Researcher: The target is a DUF1801 domain-containing protein from a Hyphomicrobiales bacterium, and the binder is a nanobody, numbered sequentially rather than by an antibody scheme.

Target: MATGPHRWLKVAMANSDSFPLVFAELKQLFVPYVARLVVTGDNASEYALDAPASTPYPKGLFFGSVRLGKRYVSYHLMPVYLFPDLLDGITDPLRKRMQGKSCFNFTRLDAALVAELSELTDAGFVRYRQAEIV

Starting design: QVQLVESGGGVVQAGGSLRLSCAASGSTDGIITMAWYRQAPGNVRRLVAAIFLITGSTNYEDSVRGRFTISRDNAENTVSLQMNSLKPEDTAIYYCNVERVPGGSGEIYESWGQGTQVTVSS

Modelled complex:
């Protein structure tokens, strides 16, 4: 039997302990694209990918990253900055996770939001291909 | 670091025209947007016009649509603002703005010019 009202608060205050798991799961959303991108960061707190050199961007261009932060895990998806219409169809729960124009912040996993973010990532990659950035 | 140099500002009669130019130099890799903002005394800096370099798409503040045209030089990192049918309410300091996302970092770097005064007398 759970003890007292403070056990719920203690679990909530320890949500940052799950951030490495959140980071690992969000990192998996980039795995389908690794063969066509360049991994520029790969450590315990950052996984980052660029589009390779292309005619529009001879030195490449940032695609996305996952960054483990102190208050949240941040999923950065540059395609939605370049092509903001990609955001027209996202749900209000996912939109509420946004910070700025291209980052999504998480403190815990949510299967529906992760699935939606996976679809958005694919749409972003397709737009990079259509623009010949990848 | 990106350095932005504006030119073309000045004093002009209402109904007249001016052409502003902005040249970007230095670390110019990964530029995705070039834009003009303006700030009248006592007001916030507001977007006037932007051009997205990969698509060529343009966006204009409603009050300047049809009168102002943003364009870029085919060479490289130079953007211009043709301002026609100028009105006294267009009087402001005009600032060039660049956004870039070079590879590796994921950060959006924003750079501003020093501004150029446009004064439209009635």
């Amino acid at each position: 039997m759970a003890t007292g009202p403070h056990r719920w608060l203690k679990v909530a205050m320890a949500n940052s302990d799950s951030f490495p798991l959140v980071f690992a799961e969000l990192k998996q959303l980039f795995v389908p694209y690794v063969a066509r991108l360049v991994v520029t960061g790969d450590n315990a707190s950052e996984y980052a990918l660029d589009a390779p050199a292309s005619t529009p961007y001879p030195k490449g261009l940032f695609f996305g990253s996952v960054r483990l932060g102190k208050r949240y895990v941040s999923y950065h998806l540059m395609p939605v900055y370049l092509f903001p219409d990609l955001l027209d169809g996202i749900t209000d729960p996912l939109r509420k996770r946004m910070q700025g124009k291209s980052c999504f912040n998480f403190t815990r996993l949510d299967a529906a939001l992760v699935a939606e973010l996976s679809e958005l990532t694919d749409a972003g990659f397709v737009r990079y291909r259509q623009a010949e950035i990848v | 670091q990106v350095q932005l140099v504006e030119s073309g500002g000045g004093v002009v009669q209402a109904g007249g025209s001016l052409r502003l130019s902005c040249a970007a130099s230095g670390s110019t890799d990964g530029i995705i947007t070039m834009a003009w903002y303006r700030q009248a005394p006592g007001n916030v800096r507001r977007l006037v016009a932007a051009i997205f370099l990969i698509t060529g798409s343009t966006n204009y503040e409603d009050s300047v649509r049809g009168r102002f045209t943003i364009s870029r030089d085919n060479a490289e990192n130079t953007v211009s603002l043709q301002m026609n049918s100028l009105k006294p309410e267009d009087t402001a300091i005009y600032y060039c703005n660049v956004e870039r996302v070079p590879g590796g970092s994921g950060e959006i770097y924003e750079s501003w010019g020093q501004g150029t005064q446009v004064t439209v007398s009635s």

How does it sit?

Modeller: All the structures and binding outcomes here are computed, not measured. In the nanobody's CDR1, D29 rests against target K59, I31 makes a backbone hydrogen bond to target Y57, and I32 lies against target Y57, Y81 and L82. In CDR2, I54 meets target Y57 and I133, while T55 touches target F83. In CDR3, E99 hydrogen-bonds to target Y81, which I108 also contacts. V101 sits against target F62 and M78, and the backbone of G104 hydrogen-bonds to target D50.

Researcher: Each round mutates the nanobody and is compared with the best design so far, the reference. What does I32Y do in CDR1?

Modeller: It scores far below the starting design. Isoleucine nestles among target Y57, Y81 and L82, whereas the tyrosine variant has no reliable placement. The ring may be too bulky for that hydrophobic space.

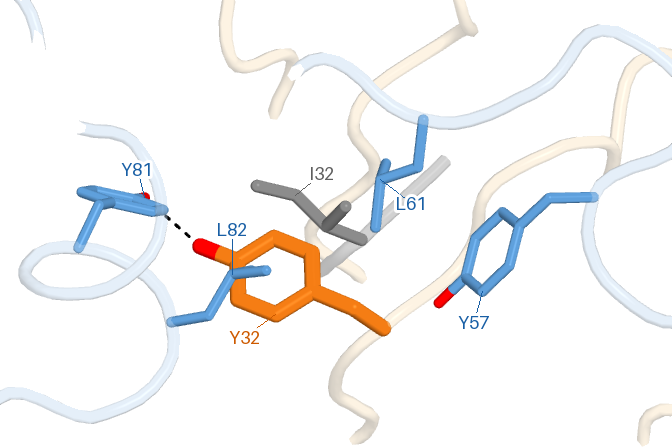
I32Y beside target Y57, L61, Y81 and L82, with the old side chain gray, the new one orange and target residues blue. The close-ups each come from a single predicted structure, whose polar contacts are dashed; the text follows the consensus of the predictions, so the two can differ.

Researcher: What about I54K, in CDR2?

Modeller: That is expected to hurt badly. I54 lies against target Y57 and I133, and with lysine the complex becomes uncertain. A charge probably gets little compensation for shedding water beside these largely nonpolar groups.

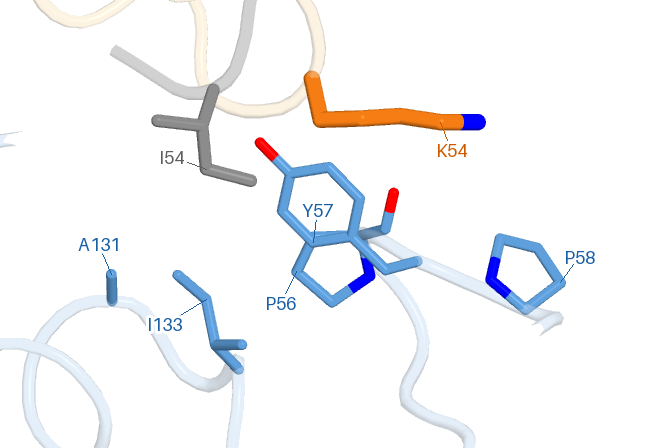
I54K with target P56, Y57, P58, A131 and I133.

Researcher: And I31V, back in CDR1?

Modeller: It scores about level, so the reference stays. The hydrogen bond to target Y57 comes from the backbone, and valine keeps it, which suggests the missing carbon matters little. A new backbone hydrogen bond from binder S105 to target R67 brings no clear gain.

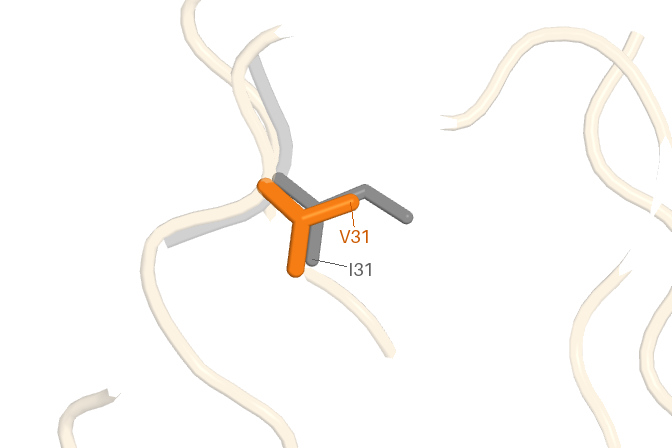
I31V, with no target residue close enough to be drawn.

Researcher: How does G30N fare, next door?

Modeller: It underperforms in silico. G30 only grazes target Y57 and L61, yet asparagine leaves the binding pose in doubt. There may be little room for a side chain, or the loop may need a backbone shape that glycine adopts easily.

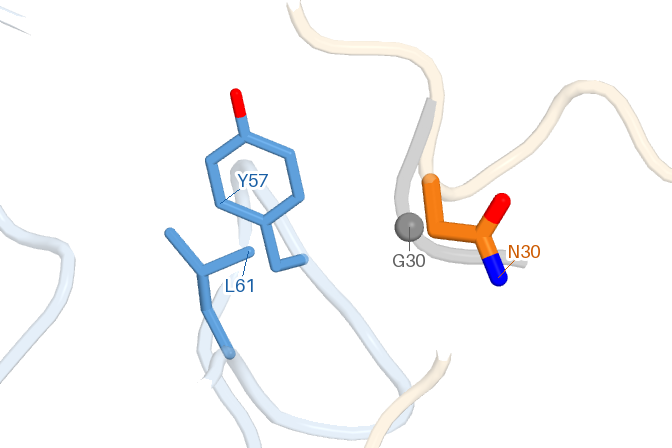
G30N near target Y57 and L61.

Researcher: And G30L?

Modeller: Leucine is predicted to impair binding severely. The glycine's light touch on target Y57 and L61 again gives way to an uncertain pose. With polar and nonpolar replacements both losing, space or backbone shape seems a likelier cause than polarity.

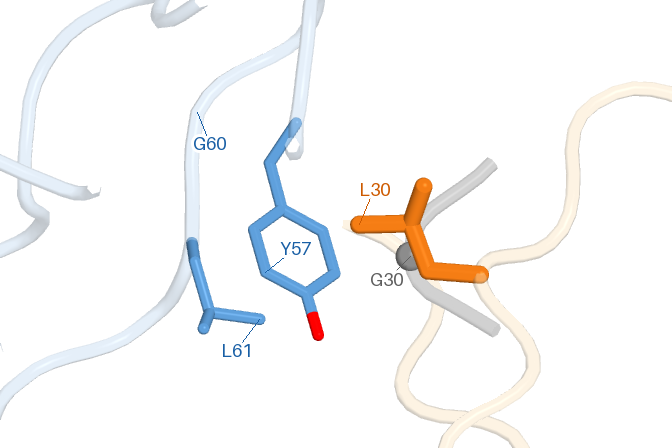
G30L near target Y57, G60 and L61.

Researcher: What happens with F52I, in CDR2?

Modeller: It outperforms the starting design in silico and becomes the reference. Phenylalanine has no consistent contact, but isoleucine settles against target P84, so a compact, branched side chain may fit that helical surface better. Binder I32 also picks up target L61, and binder E99 forms a salt bridge with target K101.

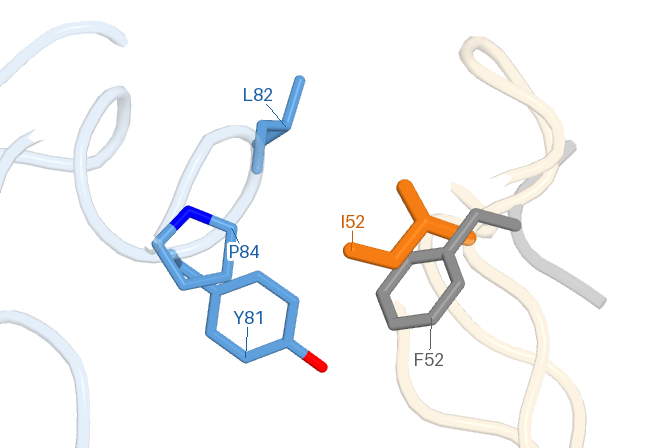
F52I beside target Y81, L82 and P84.

Researcher: With F52I carried forward, what does I32E do in CDR1?

Modeller: Predicted binding is essentially unchanged, and I32 stays. Glutamate no longer reaches target L61, but still lies against Y57, Y81 and L82, and hydrogen-bonds to Y57. Elsewhere, binder D29, I31 and V101 lose their contacts with target K59, Y57 and F62, respectively. The new bond may offset those losses.

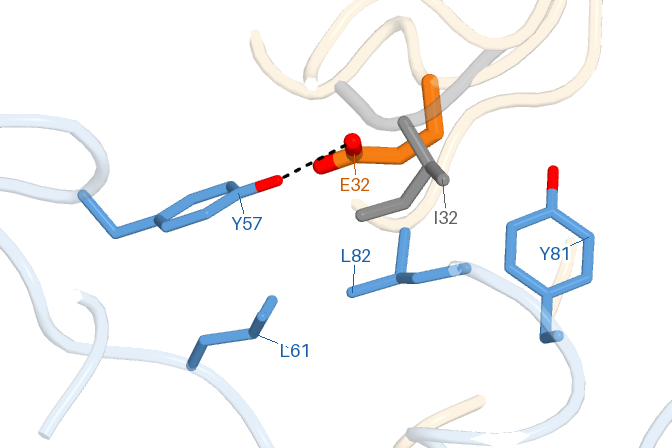
I32E among target Y57, L61, Y81 and L82.

Researcher: And the opposite charge, I32K?

Modeller: Lysine scores far below the reference. The isoleucine's contacts with target Y57, L61, Y81 and L82 give way to no dependable pose. Since glutamate is tolerated, simply being charged can't explain it, but lysine's length or positive sign might.

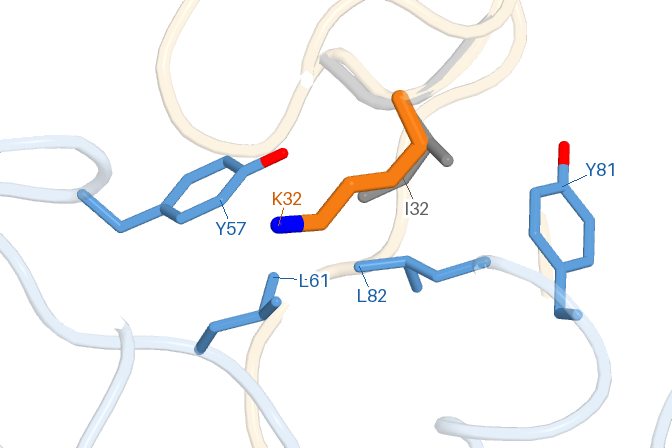
I32K laid onto the earlier design's pose, with target Y57, L61, Y81 and L82.

Researcher: What about I108Q, in CDR3?

Modeller: It is expected to hurt. Isoleucine presses against target Y81, while glutamine merely brushes target H76, M78, Y81 and S102. Binder I32 also loses target Y57, and the salt bridge from binder E99 disappears. An amide is probably a poorer partner for the tyrosine ring than a hydrocarbon side chain.

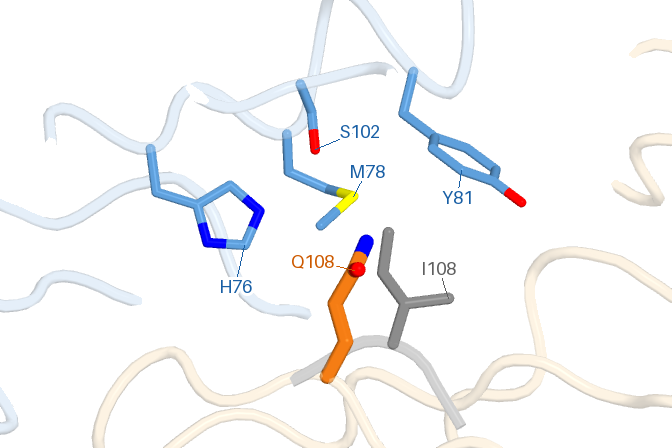
I108Q near target H76, M78, Y81 and S102.

Researcher: And its neighbour, with E107R?

Modeller: This mutation is predicted to improve binding and joins F52I in the reference. Neither glutamate nor arginine holds a lasting contact, so direct interactions don't explain the gain. Binder V101 now touches target L61 and makes a backbone-to-backbone hydrogen bond with target F62, while binder I108 reaches target M78. CDR3 may be seated better, although binder I32 loses target Y57 and the E99 salt bridge goes.

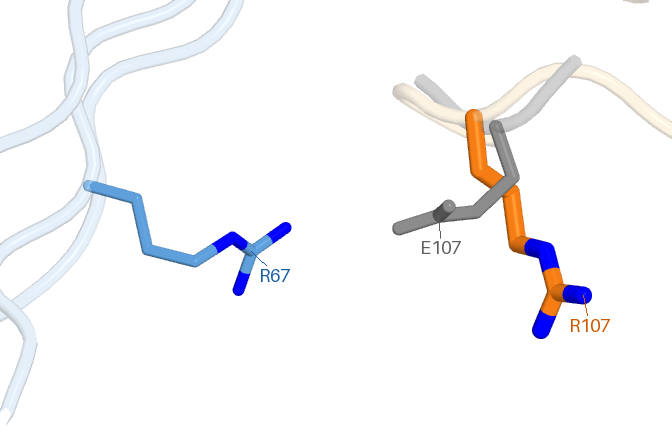
E107R with target R67.

Researcher: On that reference, how does I32W do in CDR1?

Modeller: It underperforms by a wide margin in silico. Isoleucine contacts target L61, Y81 and L82, whereas tryptophan gives up Y81 and spreads across Y57, L61, L82, F83 and I133. Binder I54 gains target Y57, but binder T55 loses target F83, binder E99 no longer lies against target Y81, and the backbone bond from binder V101 breaks. The large ring seems to win its contacts by disturbing the surrounding fit.

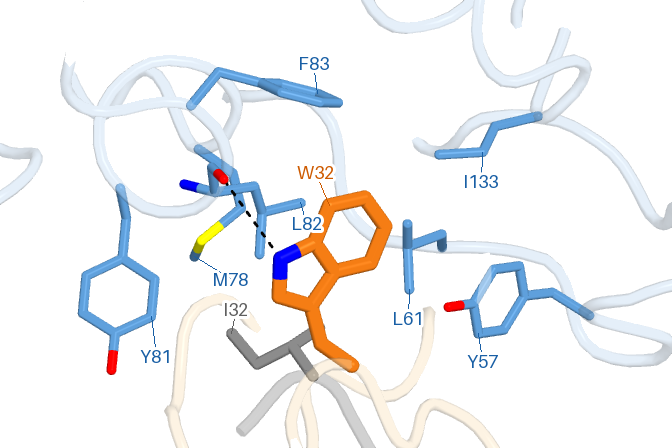
I32W among target Y57, L61, M78, Y81, L82, F83 and I133.

Researcher: And I32Y, now with F52I and E107R present?

Modeller: It again scores far below the reference. Where isoleucine sits against target L61, Y81 and L82, tyrosine yields no trustworthy arrangement. Together with tryptophan, this suggests the site has too little room for aromatic rings.

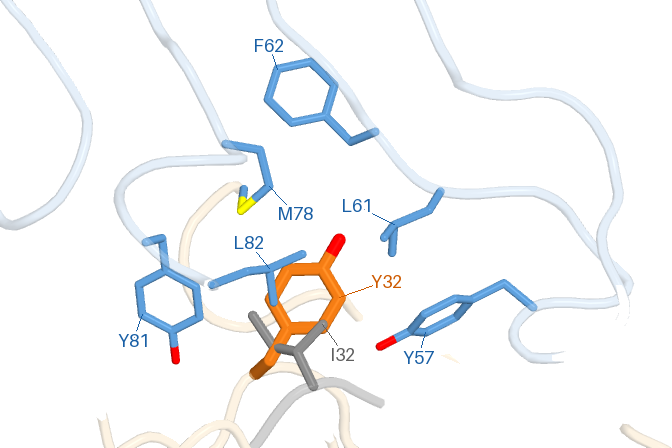
I32Y with target Y57, L61, F62, M78, Y81 and L82.

Researcher: What does V101I do in CDR3?

Modeller: It is predicted to impair binding. Isoleucine touches target L61, F62 and M78 just as valine does, but the backbone hydrogen bond with F62 is gone. Binder I32 also loses target L61, and binder E99 stops resting on target Y81. The extra carbon may nudge the loop away from the target's strand.

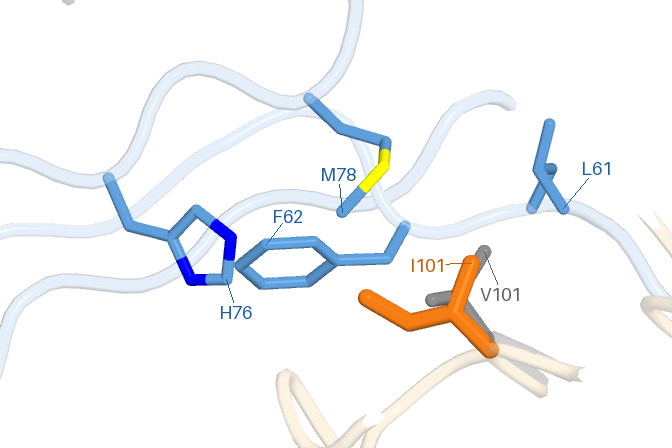
V101I beside target L61, F62, H76 and M78.

Researcher: How about T55S, in CDR2?

Modeller: Serine is expected to help, and the reference takes it on. It keeps threonine's contact with target F83 and adds a hydrogen bond to the backbone of target L82. Binder I52 and I54 now reach L82 too, though binder V101 loses its backbone bond. Removing the methyl group plausibly lets CDR2 come closer and aim the hydroxyl better.

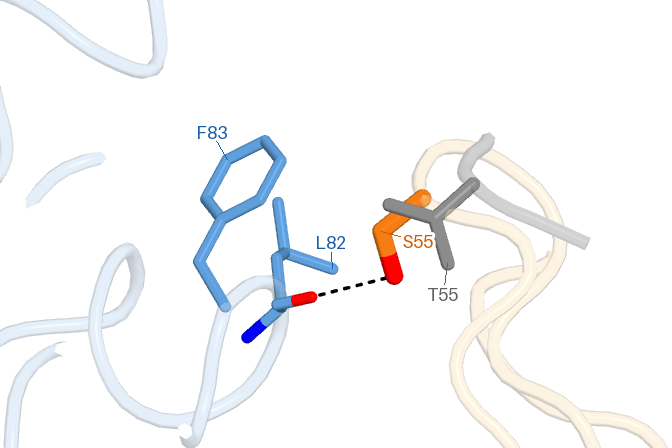
T55S beside target L82 and F83.

Researcher: And I52S, in the same loop?

Modeller: That is expected to hurt greatly. Isoleucine covers target L82 and P84, and with serine the nanobody has no convincing placement. Given the phenylalanine result, this position seems to need enough nonpolar bulk, in a shape that fits.

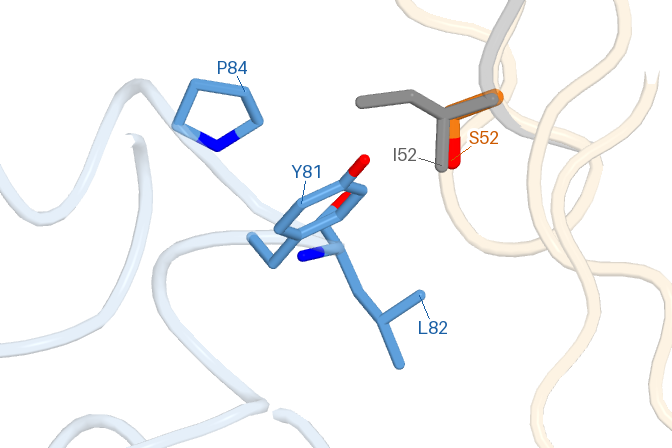
I52S laid onto the earlier design's pose, with target Y81, L82 and P84.

Researcher: What happens with G106S, in CDR3?

Modeller: It scores above the reference and is carried forward. Glycine only skims target F62 and H76, whereas serine rests on F62. Binder V101 loses target F62 and M78, so the contact is partly handed over. Serine may fill a small gap or steady the loop.

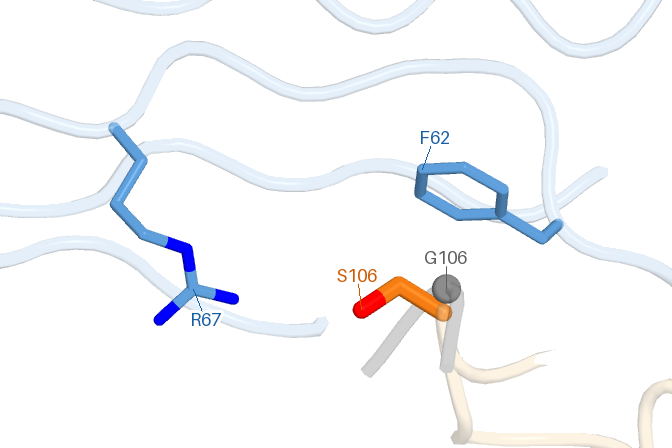
G106S with target F62 and R67.

Researcher: And G104N, nearby?

Modeller: It is predicted to impair binding sharply. The glycine's backbone hydrogen bond to target D50 disappears, asparagine hardly reaches target K59, and the nanobody shifts. Binder D29 loses K59, and binder I31 and I32 lose target Y57. New contacts from binder T33, S57 and V101 to target Y81, P84 and Y57, respectively, don't compensate. Glycine probably permits the close approach or turn that the D50 bond needs.

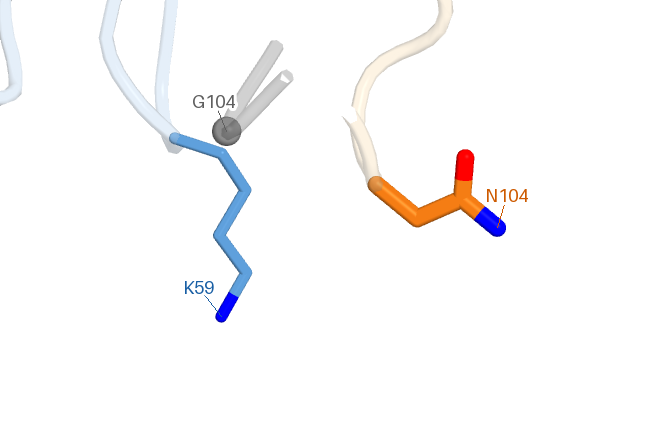
G104N with target K59, showing the old binder laid onto the new pose.

Researcher: Which design comes out best overall?

Modeller: The one carrying F52I, T55S, G106S and E107R. It scores far above the start, and its interface is predicted with confidence.

Final design: QVQLVESGGGVVQAGGSLRLSCAASGSTDGIITMAWYRQAPGNVRRLVAAIILISGSTNYEDSVRGRFTISRDNAENTVSLQMNSLKPEDTAIYYCNVERVPGGSSRIYESWGQGTQVTVSS

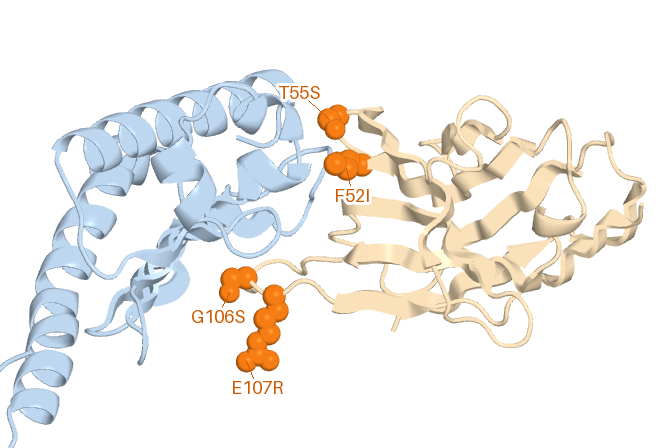
The whole final complex, with the target pale blue, the binder pale orange and side chains that differ from the start as orange spheres.

Researcher: So what does this target want from a binder?

Modeller: The predictions favor close-fitting aliphatic side chains on its hydrophobic surface. Binder I32 covers target Y57, Y81 and L82, and I52 covers target L82 and P84. Binder I54 spans target P56, L82, F83, A131 and I133, while I108 meets target M78 and Y81. Around these, the models favor serine at binder position 55, bonding to the target L82 backbone, and at 106, against target F62. They also prefer arginine to glutamate at 107, for reasons that remain unclear.

The modelled interface keeps hydrogen bonds from binder E99 to target Y81, and from the backbones of binder I31 and G104 to target Y57 and D50. In the binder, valine at 31 and glutamate at 32 are tolerated. The predictions argue against tyrosine, tryptophan or lysine at 32, serine at 52, lysine at 54, glutamine at 108, enlarging V101, and replacing the glycines at 30 and 104.